# Mutating a nanobody against a YEATS domain-containing protein

The target is a bacterial YEATS domain-containing protein, possibly a single domain of it.

Target sequence: MDIQIKQNVIRSSDGRIKYKRFSPNGRDHYHLGVWIDGEERDLDQISFVEYRLHSTFTNPLRRSANRRNNFSITFWTWGMFQIEVTLHLHNGQTQRLSHNLAYQLPADEGNNYVDVSQKEEC

Starting nanobody, numbered sequentially rather than by an antibody scheme: QVQLQESGGGLVQAGGSLRLSCVASGRLSSDYVMVWFRQAPGKERKFVAAIGGGQTNYAESVKGRFTISRDNAKNTVHLQMNSLKPEDTAVYYCHSQALLGDKEYWGKGTQVTVSS

Predicted complex (target, then binder):
Amino acid sequence: MDIQIKQNVIRSSDGRIKYKRFSPNGRDHYHLGVWIDGEERDLDQISFVEYRLHSTFTNPLRRSANRRNNFSITFWTWGMFQIEVTLHLHNGQTQRLSHNLAYQLPADEGNNYVDVSQKEEC
Amino acid sequence: QVQLQESGGGLVQAGGSLRLSCVASGRLSSDYVMVWFRQAPGKERKFVAAIGGGQTNYAESVKGRFTISRDNAKNTVHLQMNSLKPEDTAVYYCHSQALLGDKEYWGKGTQVTVSS
Repeated sequence: MDIQIKQNVIRSSDGRIKYKRFSPNGRDHYHLGVWIDGEERDLDQISFVEYRLHSTFTNPLRRSANRRNNFSITFWTWGMFQIEVTLHLHNGQTQRLSHNLAYQLPADEGNNYVDVSQKEEC
Repeated sequence: QVQLQESGGGLVQAGGSLRLSCVASGRLSSDYVMVWFRQAPGKERKFVAAIGGGQTNYAESVKGRFTISRDNAKNTVHLQMNSLKPEDTAVYYCHSQALLGDKEYWGKGTQVTVSS
């Protein structure tokens, strides 16, 4: 089974990068998506995926059984950390993978970022 | 779960000093920013000072008068408040905010009253 972990920085519908600030002197948090990718026959063997986020997340063990979106999850974060990924196969077997979350953001040009601190998002 | 407990508030005359402490009941590592906020009666809660993420920051109204410090071994944060003014009268809250995740904790607050 050849499964890769993919990620992206999720933008608003107008193409801007969304951010939140949880503390006046904290870090801006960005909306991240993480999913698995591979051949359809390999993905079809998977019943659900668990992603273990950093321990400072509320409910850090995240789960997706949605094959249609390649078992994706989303969350808000600043910085970089390792995500432990556990594939749960329909046959009851498991496979563990590791993903180092890392991303690059474009320079702030004054119009390519949007503050969404007043919205609730997972 | 982490609980935060503030202490050191009270009544002081203008020009005086107080030292606030915030003790955490659980481990708070370098993964958290520790913040002091204050709220005067009938006003919104306002930022005072923060320590964490490799830096310290102060609201302009307290810069030069207040000093935040942190003792990670004792899970304690301090706010040394000097040259106090009646405008500093407020309930002071200790707050912790995760750097990477979304966990946060609030203390119950301690009253500071500065008489003229």

Every structure and binding outcome here is computed, and none is measured.

## 1. D31N and K103G

What is your call on D31N with K103G: keep, cut, or indifferent?

Result: Cut; predicted binding is far worse than for the starting design, our current lead.

In the lead, binder D31 in CDR1 rests against target H54. Binder K103 in CDR3 hydrogen-bonds to the backbone of target S55, pairs backbones with T56, and lies along T56, F57 and T58. The variant cannot be placed reliably on the target. Glycine removes the long side chain and loosens the backbone, a plausible cause, though D31N may contribute.

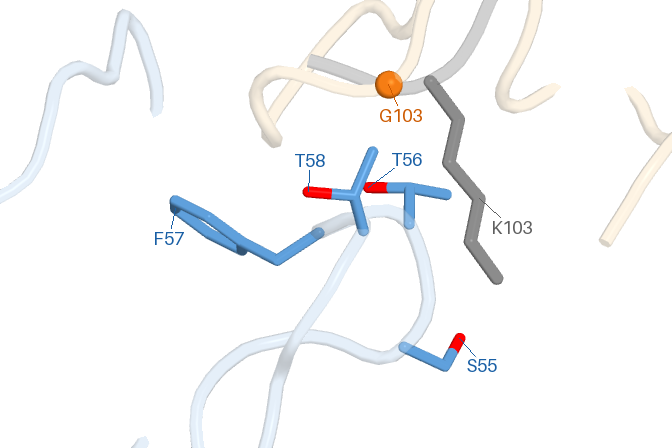
K103G beside target S55, T56, F57 and T58, with the old side chain gray, the new residue orange and the target blue. The close-ups each come from a single predicted structure, whose polar contacts are dashed; only those that persist from model to model count as bonds in the text.

## 2. G101L

Does G101L undermine what the current lead already does well?

Result: Yes, it severely undermines predicted binding.

Binder G101 in CDR3 hydrogen-bonds through its backbone to target T56. With leucine, no dependable binding arrangement emerges. Glycine takes little room and allows unusual backbone angles, so leucine probably crowds the site or distorts the loop.

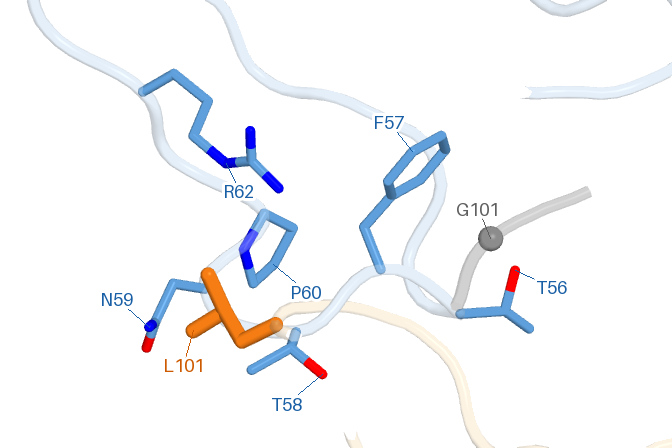
G101L laid onto the earlier design's pose, near target T56, F57, T58 and R62.

## 3. Q55L, N57L, Q97F and A98S

Are Q55L, N57L, Q97F and A98S together expected to increase affinity?

Result: No; little change is expected, and the lead stays.

The nanobody now sits differently. In CDR2, binder Q55 only grazes target N25, whereas L55 meets target W78 and hydrogen-bonds through its backbone to target T56. Binder position 57 trades target N25 for R27 and W78. In CDR3, binder F97 keeps target F22 but loses S23, and binder S98 lacks alanine's contact with target T56. Gains and losses may offset each other, but the changed pose obscures individual effects.

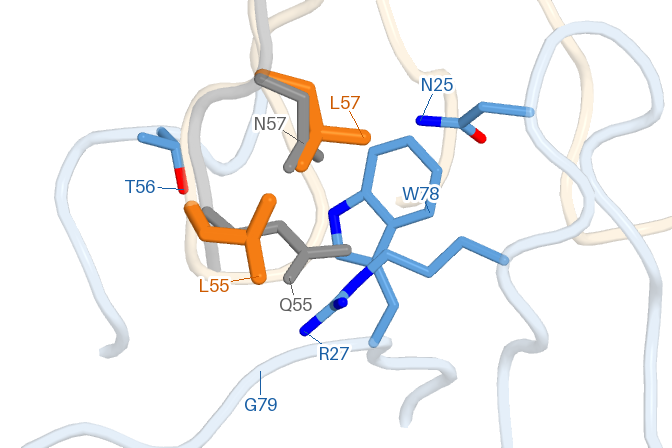
N57L and Q55L, with the old binder laid onto the new pose, near target N25, R27, T56 and W78.

## 4. N57Q, Q97I, L99Q and G101L

Your verdict on N57Q, Q97I, L99Q and G101L?

Result: Strongly detrimental in the prediction.

In the lead, binder N57 touches target N25, binder Q97 touches target F22 and S23, and the backbone of binder L99 in CDR3 bonds to target H29. The variant's placement is too uncertain to read. G101L is damaging alone and could account for this, so we learn little about its companions.

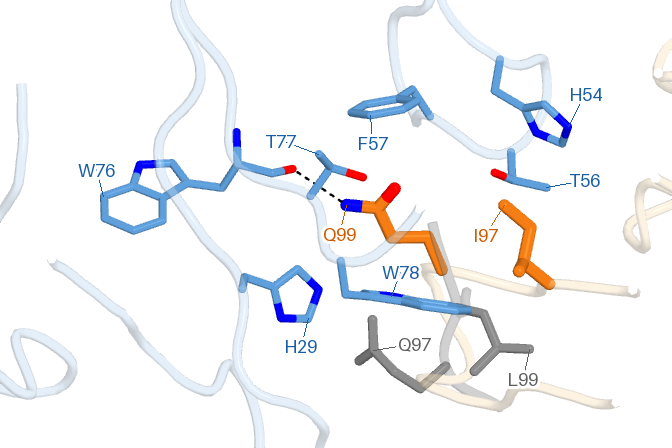
L99Q and Q97I near target H29, H54, T56 and W78.

## 5. D31G and N57H

With D31G and N57H, does the binder become less sticky toward the target?

Result: Yes, it is predicted to be much less sticky.

Binder D31 and N57 contact target H54 and N25 respectively, and the variant has no trustworthy pose. Glycine might loosen CDR1, or the histidine ring might fit poorly beside target N25. We cannot separate these possibilities.

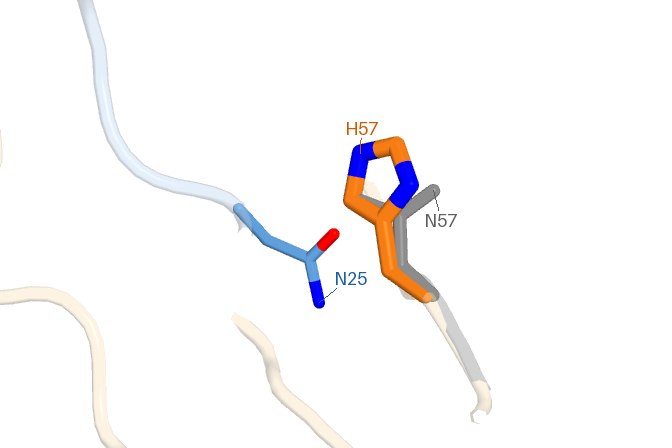
N57H laid onto the earlier design's pose, beside target N25.

## 6. L100F

Is L100F favorable or unfavorable for binding?

Result: Highly unfavorable, as modelled.

Binder L100 in CDR3 nestles among target H54, W78, G79 and F81, while its backbone bonds to target T77. Another ring might seem to suit this aromatic pocket, yet phenylalanine yields no convincing complex. The likely reading is that the pocket cannot accommodate a larger, flat side chain.

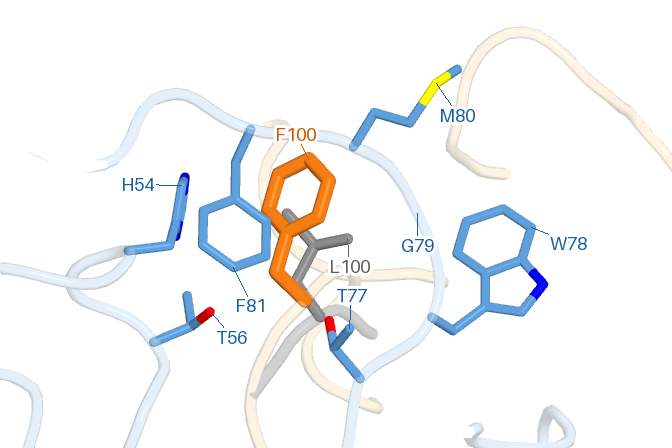
L100F among target H54, T77, W78 and F81.

## 7. K103N

Give me a call on K103N: keep, cut, or indifferent?

Result: Cut; computed binding worsens sharply.

This variant isolates binder position 103, and the nanobody loses its well-defined placement. Asparagine can form hydrogen bonds, but it is probably too short to lie along target T56, F57 and T58 and still reach the S55 backbone as lysine does.

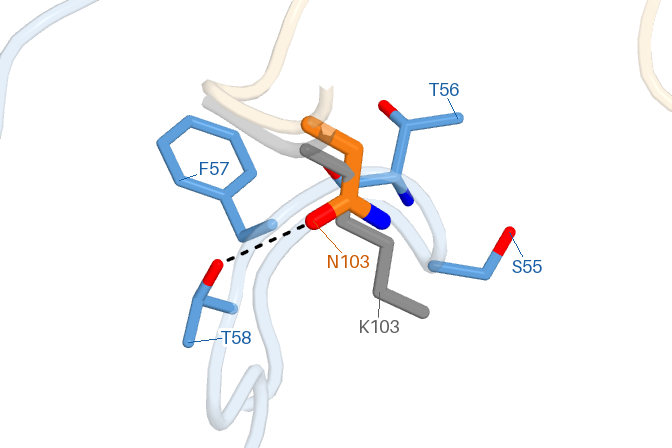
K103N beside target S55, T56, F57 and T58.

## 8. Q55N and Q97R

Do Q55N and Q97R undermine the strengths of the current lead?

Result: No, they build on them. Predicted binding improves, and both are carried forward.

Binder position 55 gives up its faint touch on target N25. Binder R97 lies against target F22, without glutamine's contact with target S23. Arginine's flat, charged end can interact well with an aromatic ring, which might help here. Still, neither residue gains a new partner, so the contacts do not settle why the pair helps.

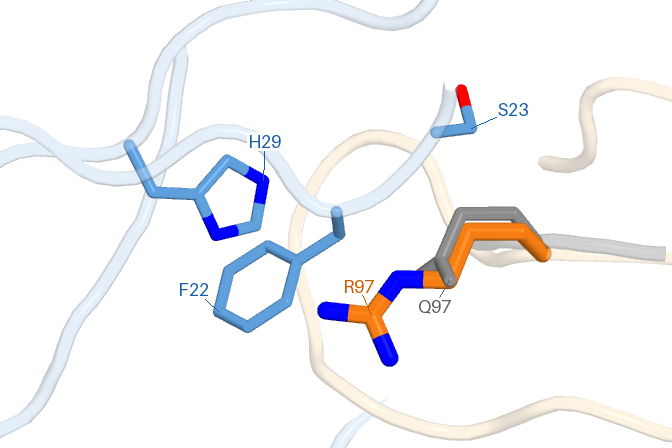
Q97R near target F22, S23 and H29.

## 9. A98S and L99G

Is A98S with L99G expected to increase affinity?

Result: No; a large decrease is expected.

In the lead, binder A98 sits against target T56, and binder L99 makes its backbone bond to target H29. The variant finds no reliable fit. Glycine could make the same bond, but its flexibility may unsettle CDR3, while serine adds polarity at a small packing contact. Either could matter.

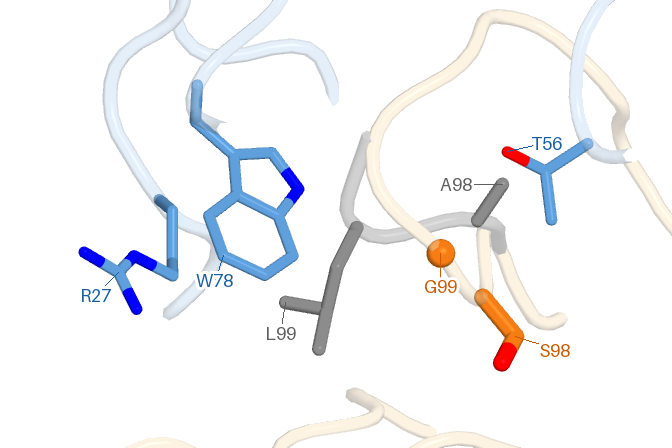
L99G and A98S near target R27, T56 and W78.

## 10. N57L

Verdict on N57L alone?

Result: Detrimental to predicted binding.

Binder position 57 shifts its contact from target N25 to P24. Leucine against proline is a reasonable nonpolar pairing, but apparently a poor exchange here. A bulky, greasy side chain may be less suited to lying beside the polar target N25.

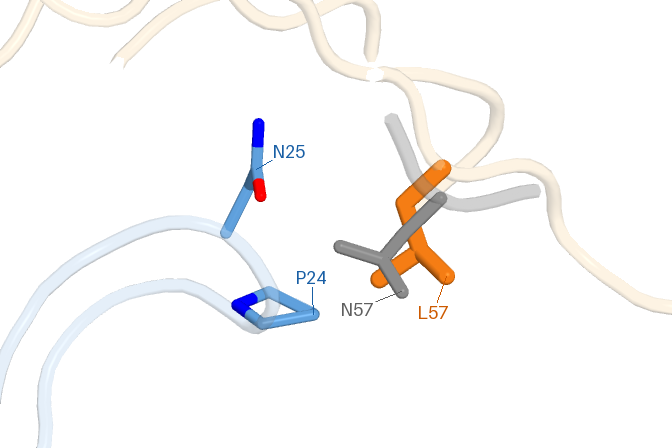
N57L beside target P24 and N25.

## 11. L99W

Tell me, does L99W make the binder less sticky?

Result: Yes, less sticky in the prediction.

Binder W99 preserves the backbone bond to target H29 and adds packing against target R27. However, binder G53 in CDR2 loses its backbone hydrogen bond to that same arginine. The large ring may disturb the arginine, so that a contact gained by one loop costs another loop more.

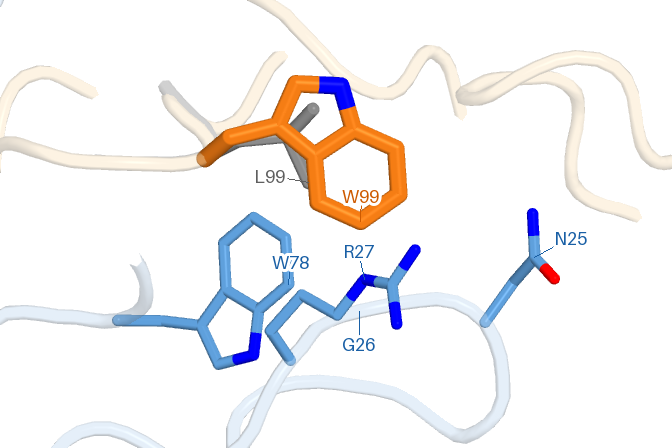
L99W near target N25, G26, R27 and W78.

## 12. L100I

Would you call L100I favorable or unfavorable for binding?

Result: Strongly favorable, as computed. This variant becomes the current lead.

Binder I100 keeps target H54, W78 and F81 and the backbone bond to T77, but no longer touches G79. Elsewhere, binder L99 gains contact with target W78, and binder D31 leaves target H54, suggesting that this last contact is dispensable.

Isoleucine matches leucine in size but branches closer to the backbone. We can infer that shape matters: the earlier branch may fit the pocket better and help seat the neighboring residue.

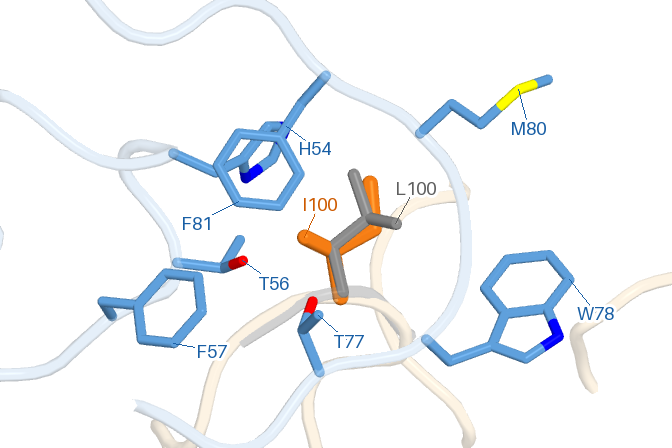
L100I among target H54, T77, W78 and F81.

## 13. V33H, L99T, D102L and K103N

Keep, cut, or indifferent for V33H, L99T, D102L and K103N?

Result: Cut; modelled binding is far worse.

In the lead, binder V33 in CDR1 touches target N25, and binder L99 lies against target R27 and W78. Binder D102 in CDR3 pairs backbones with target T56, touches F57, and hydrogen-bonds to both the backbone and side chain of T58. The variant has no credible pose. Leucine cannot supply aspartate's side-chain hydrogen bonds, but K103N, already harmful alone, could explain the outcome.

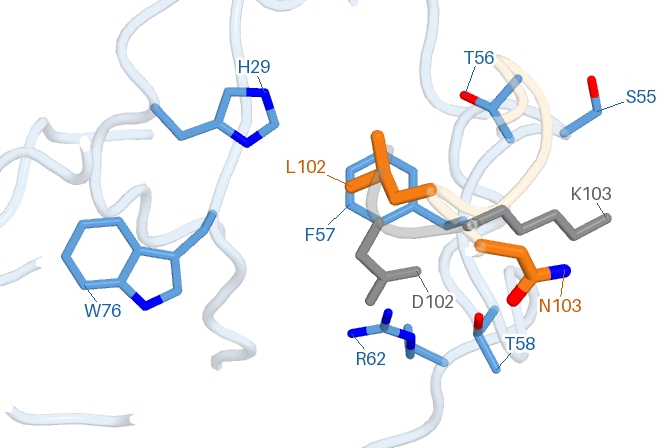
D102L and K103N laid onto the earlier design's pose, near target S55, T56, F57 and T58.

## 14. V33T, A50M, N57A and L99M

Do V33T, A50M, N57A and L99M undermine what the current lead does well?

Result: No, they build on it. Predicted binding improves, and all four are carried forward.

Binder M99 retains leucine's contacts with target R27, H29 and W78. Binder A57 touches target P24 as well as N25. Binder T33 gives up target N25 and only brushes S23, while binder M50 in CDR2 skims target S23 through G26, where alanine skims just N25.

Hydrogen bonds around target N25 also rearrange. The backbones of binder G52 and N55 let go, while the N55 side chain and the backbone of the binder's own T56 take hold. CDR2 may therefore sit more comfortably against this target loop, though no single mutation can take the credit.

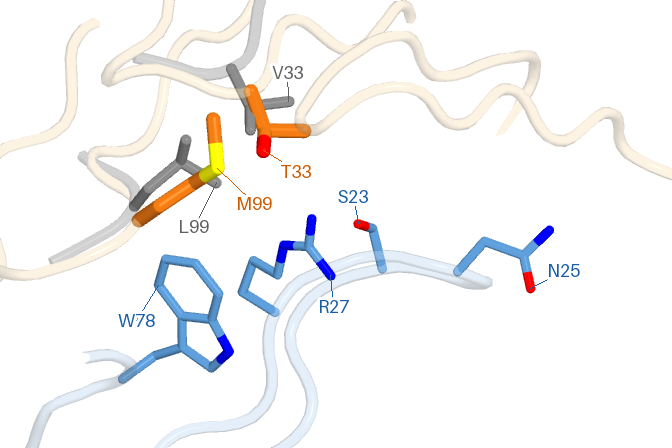
L99M and V33T near target S23, N25, R27 and W78.

## 15. M99R and K103E

Should we expect M99R with K103E to increase affinity?

Result: No; a decrease is expected.

Binder R99 keeps target H29 and W78 but brings a positive charge close to target R27. Binder E103 retains the backbone pairing with target T56 and the packing against T56 and T58, but loses S55 and F57. Binder D102 gains a salt bridge to target R62, apparently too little to offset the likely repulsion and lost contacts.

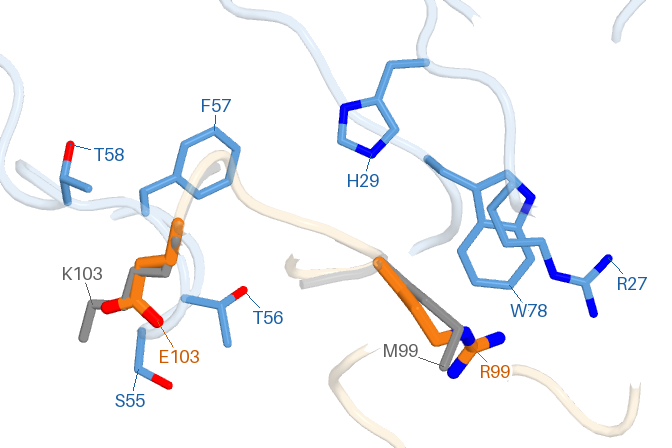
K103E and M99R near target R27, S55, T56, F57 and W78.

## 16. G53K

What is the verdict on G53K?

Result: About neutral in the prediction, so the lead keeps glycine.

Binder G53 bonds through its backbone to target R27, whereas K53 merely grazes it. Binder A57 also loses contact with target N25. The contacts do not explain why these losses cost so little.

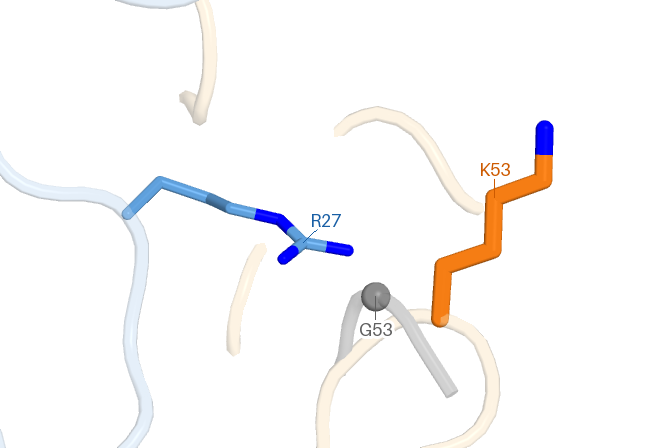
G53K beside target R27.

## 17. N55L and I100Q

With N55L and I100Q, does the binder become less sticky?

Result: Yes, it is computed to be far less sticky.

The variant cannot be positioned with confidence. Leucine cannot reproduce the side-chain bond from binder N55 to the backbone of target N25. Glutamine at binder position 100 would place a polar amide among target H54, W78 and F81. That pocket's sensitivity makes I100Q the stronger suspect, but neither mutation is tested alone.

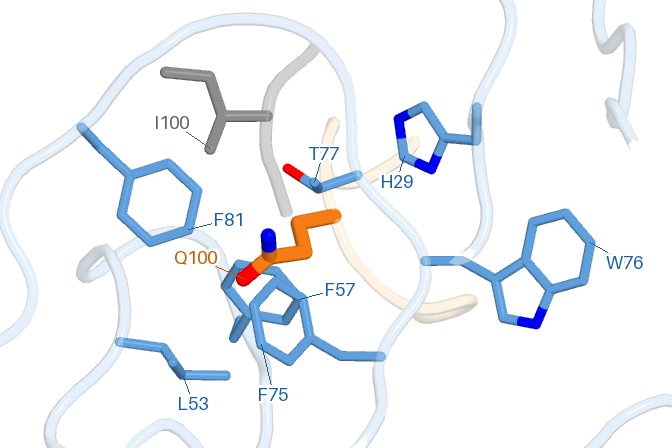
I100Q laid onto the earlier design's pose, near target H29, F57, T77 and F81.

## What this target wants from a binder

The best design is variant 14, predicted to bind far better than the start, with a confidently modelled interface. It carries V33T, A50M, Q55N, N57A, Q97R, L99M and L100I.

Final sequence: QVQLQESGGGLVQAGGSLRLSCVASGRLSSDYTMVWFRQAPGKERKFVAMIGGGNTAYAESVKGRFTISRDNAKNTVHLQMNSLKPEDTAVYYCHSRAMIGDKEYWGKGTQVTVSS

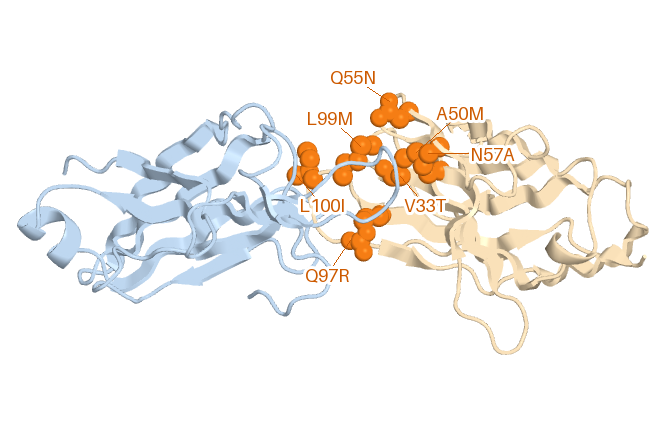
The final complex, with the target pale blue, the binder pale orange and side chains that differ from the start as orange spheres.

The predictions favor an interface carried by binder positions 97 to 103 in CDR3. The clearest preference is isoleucine at 100, in the pocket of target H54, W78 and F81. Along target S55 to T58, they favor glycine at binder 101 and the long lysine at 103. The hydrogen bonds of binder D102 argue for keeping it too, although it is never changed alone.

With less certainty, the predictions favor binder arginine at 97 against target F22, alanine at 98 against target T56, and leucine or methionine at 99 against target R27 and W78. In CDR2, they favor a hydrogen-bonding asparagine at 55 and a small residue at 57 beside target P24 and N25. Most of this evidence comes from combined mutations.

They disfavor phenylalanine at binder 100, leucine at 101, asparagine at 103, tryptophan at 99 and, in this pose, leucine at 57. A polar side chain at 100, a positive charge at 99 and a negative charge at 103 also look worth avoiding, though each appears only alongside another mutation.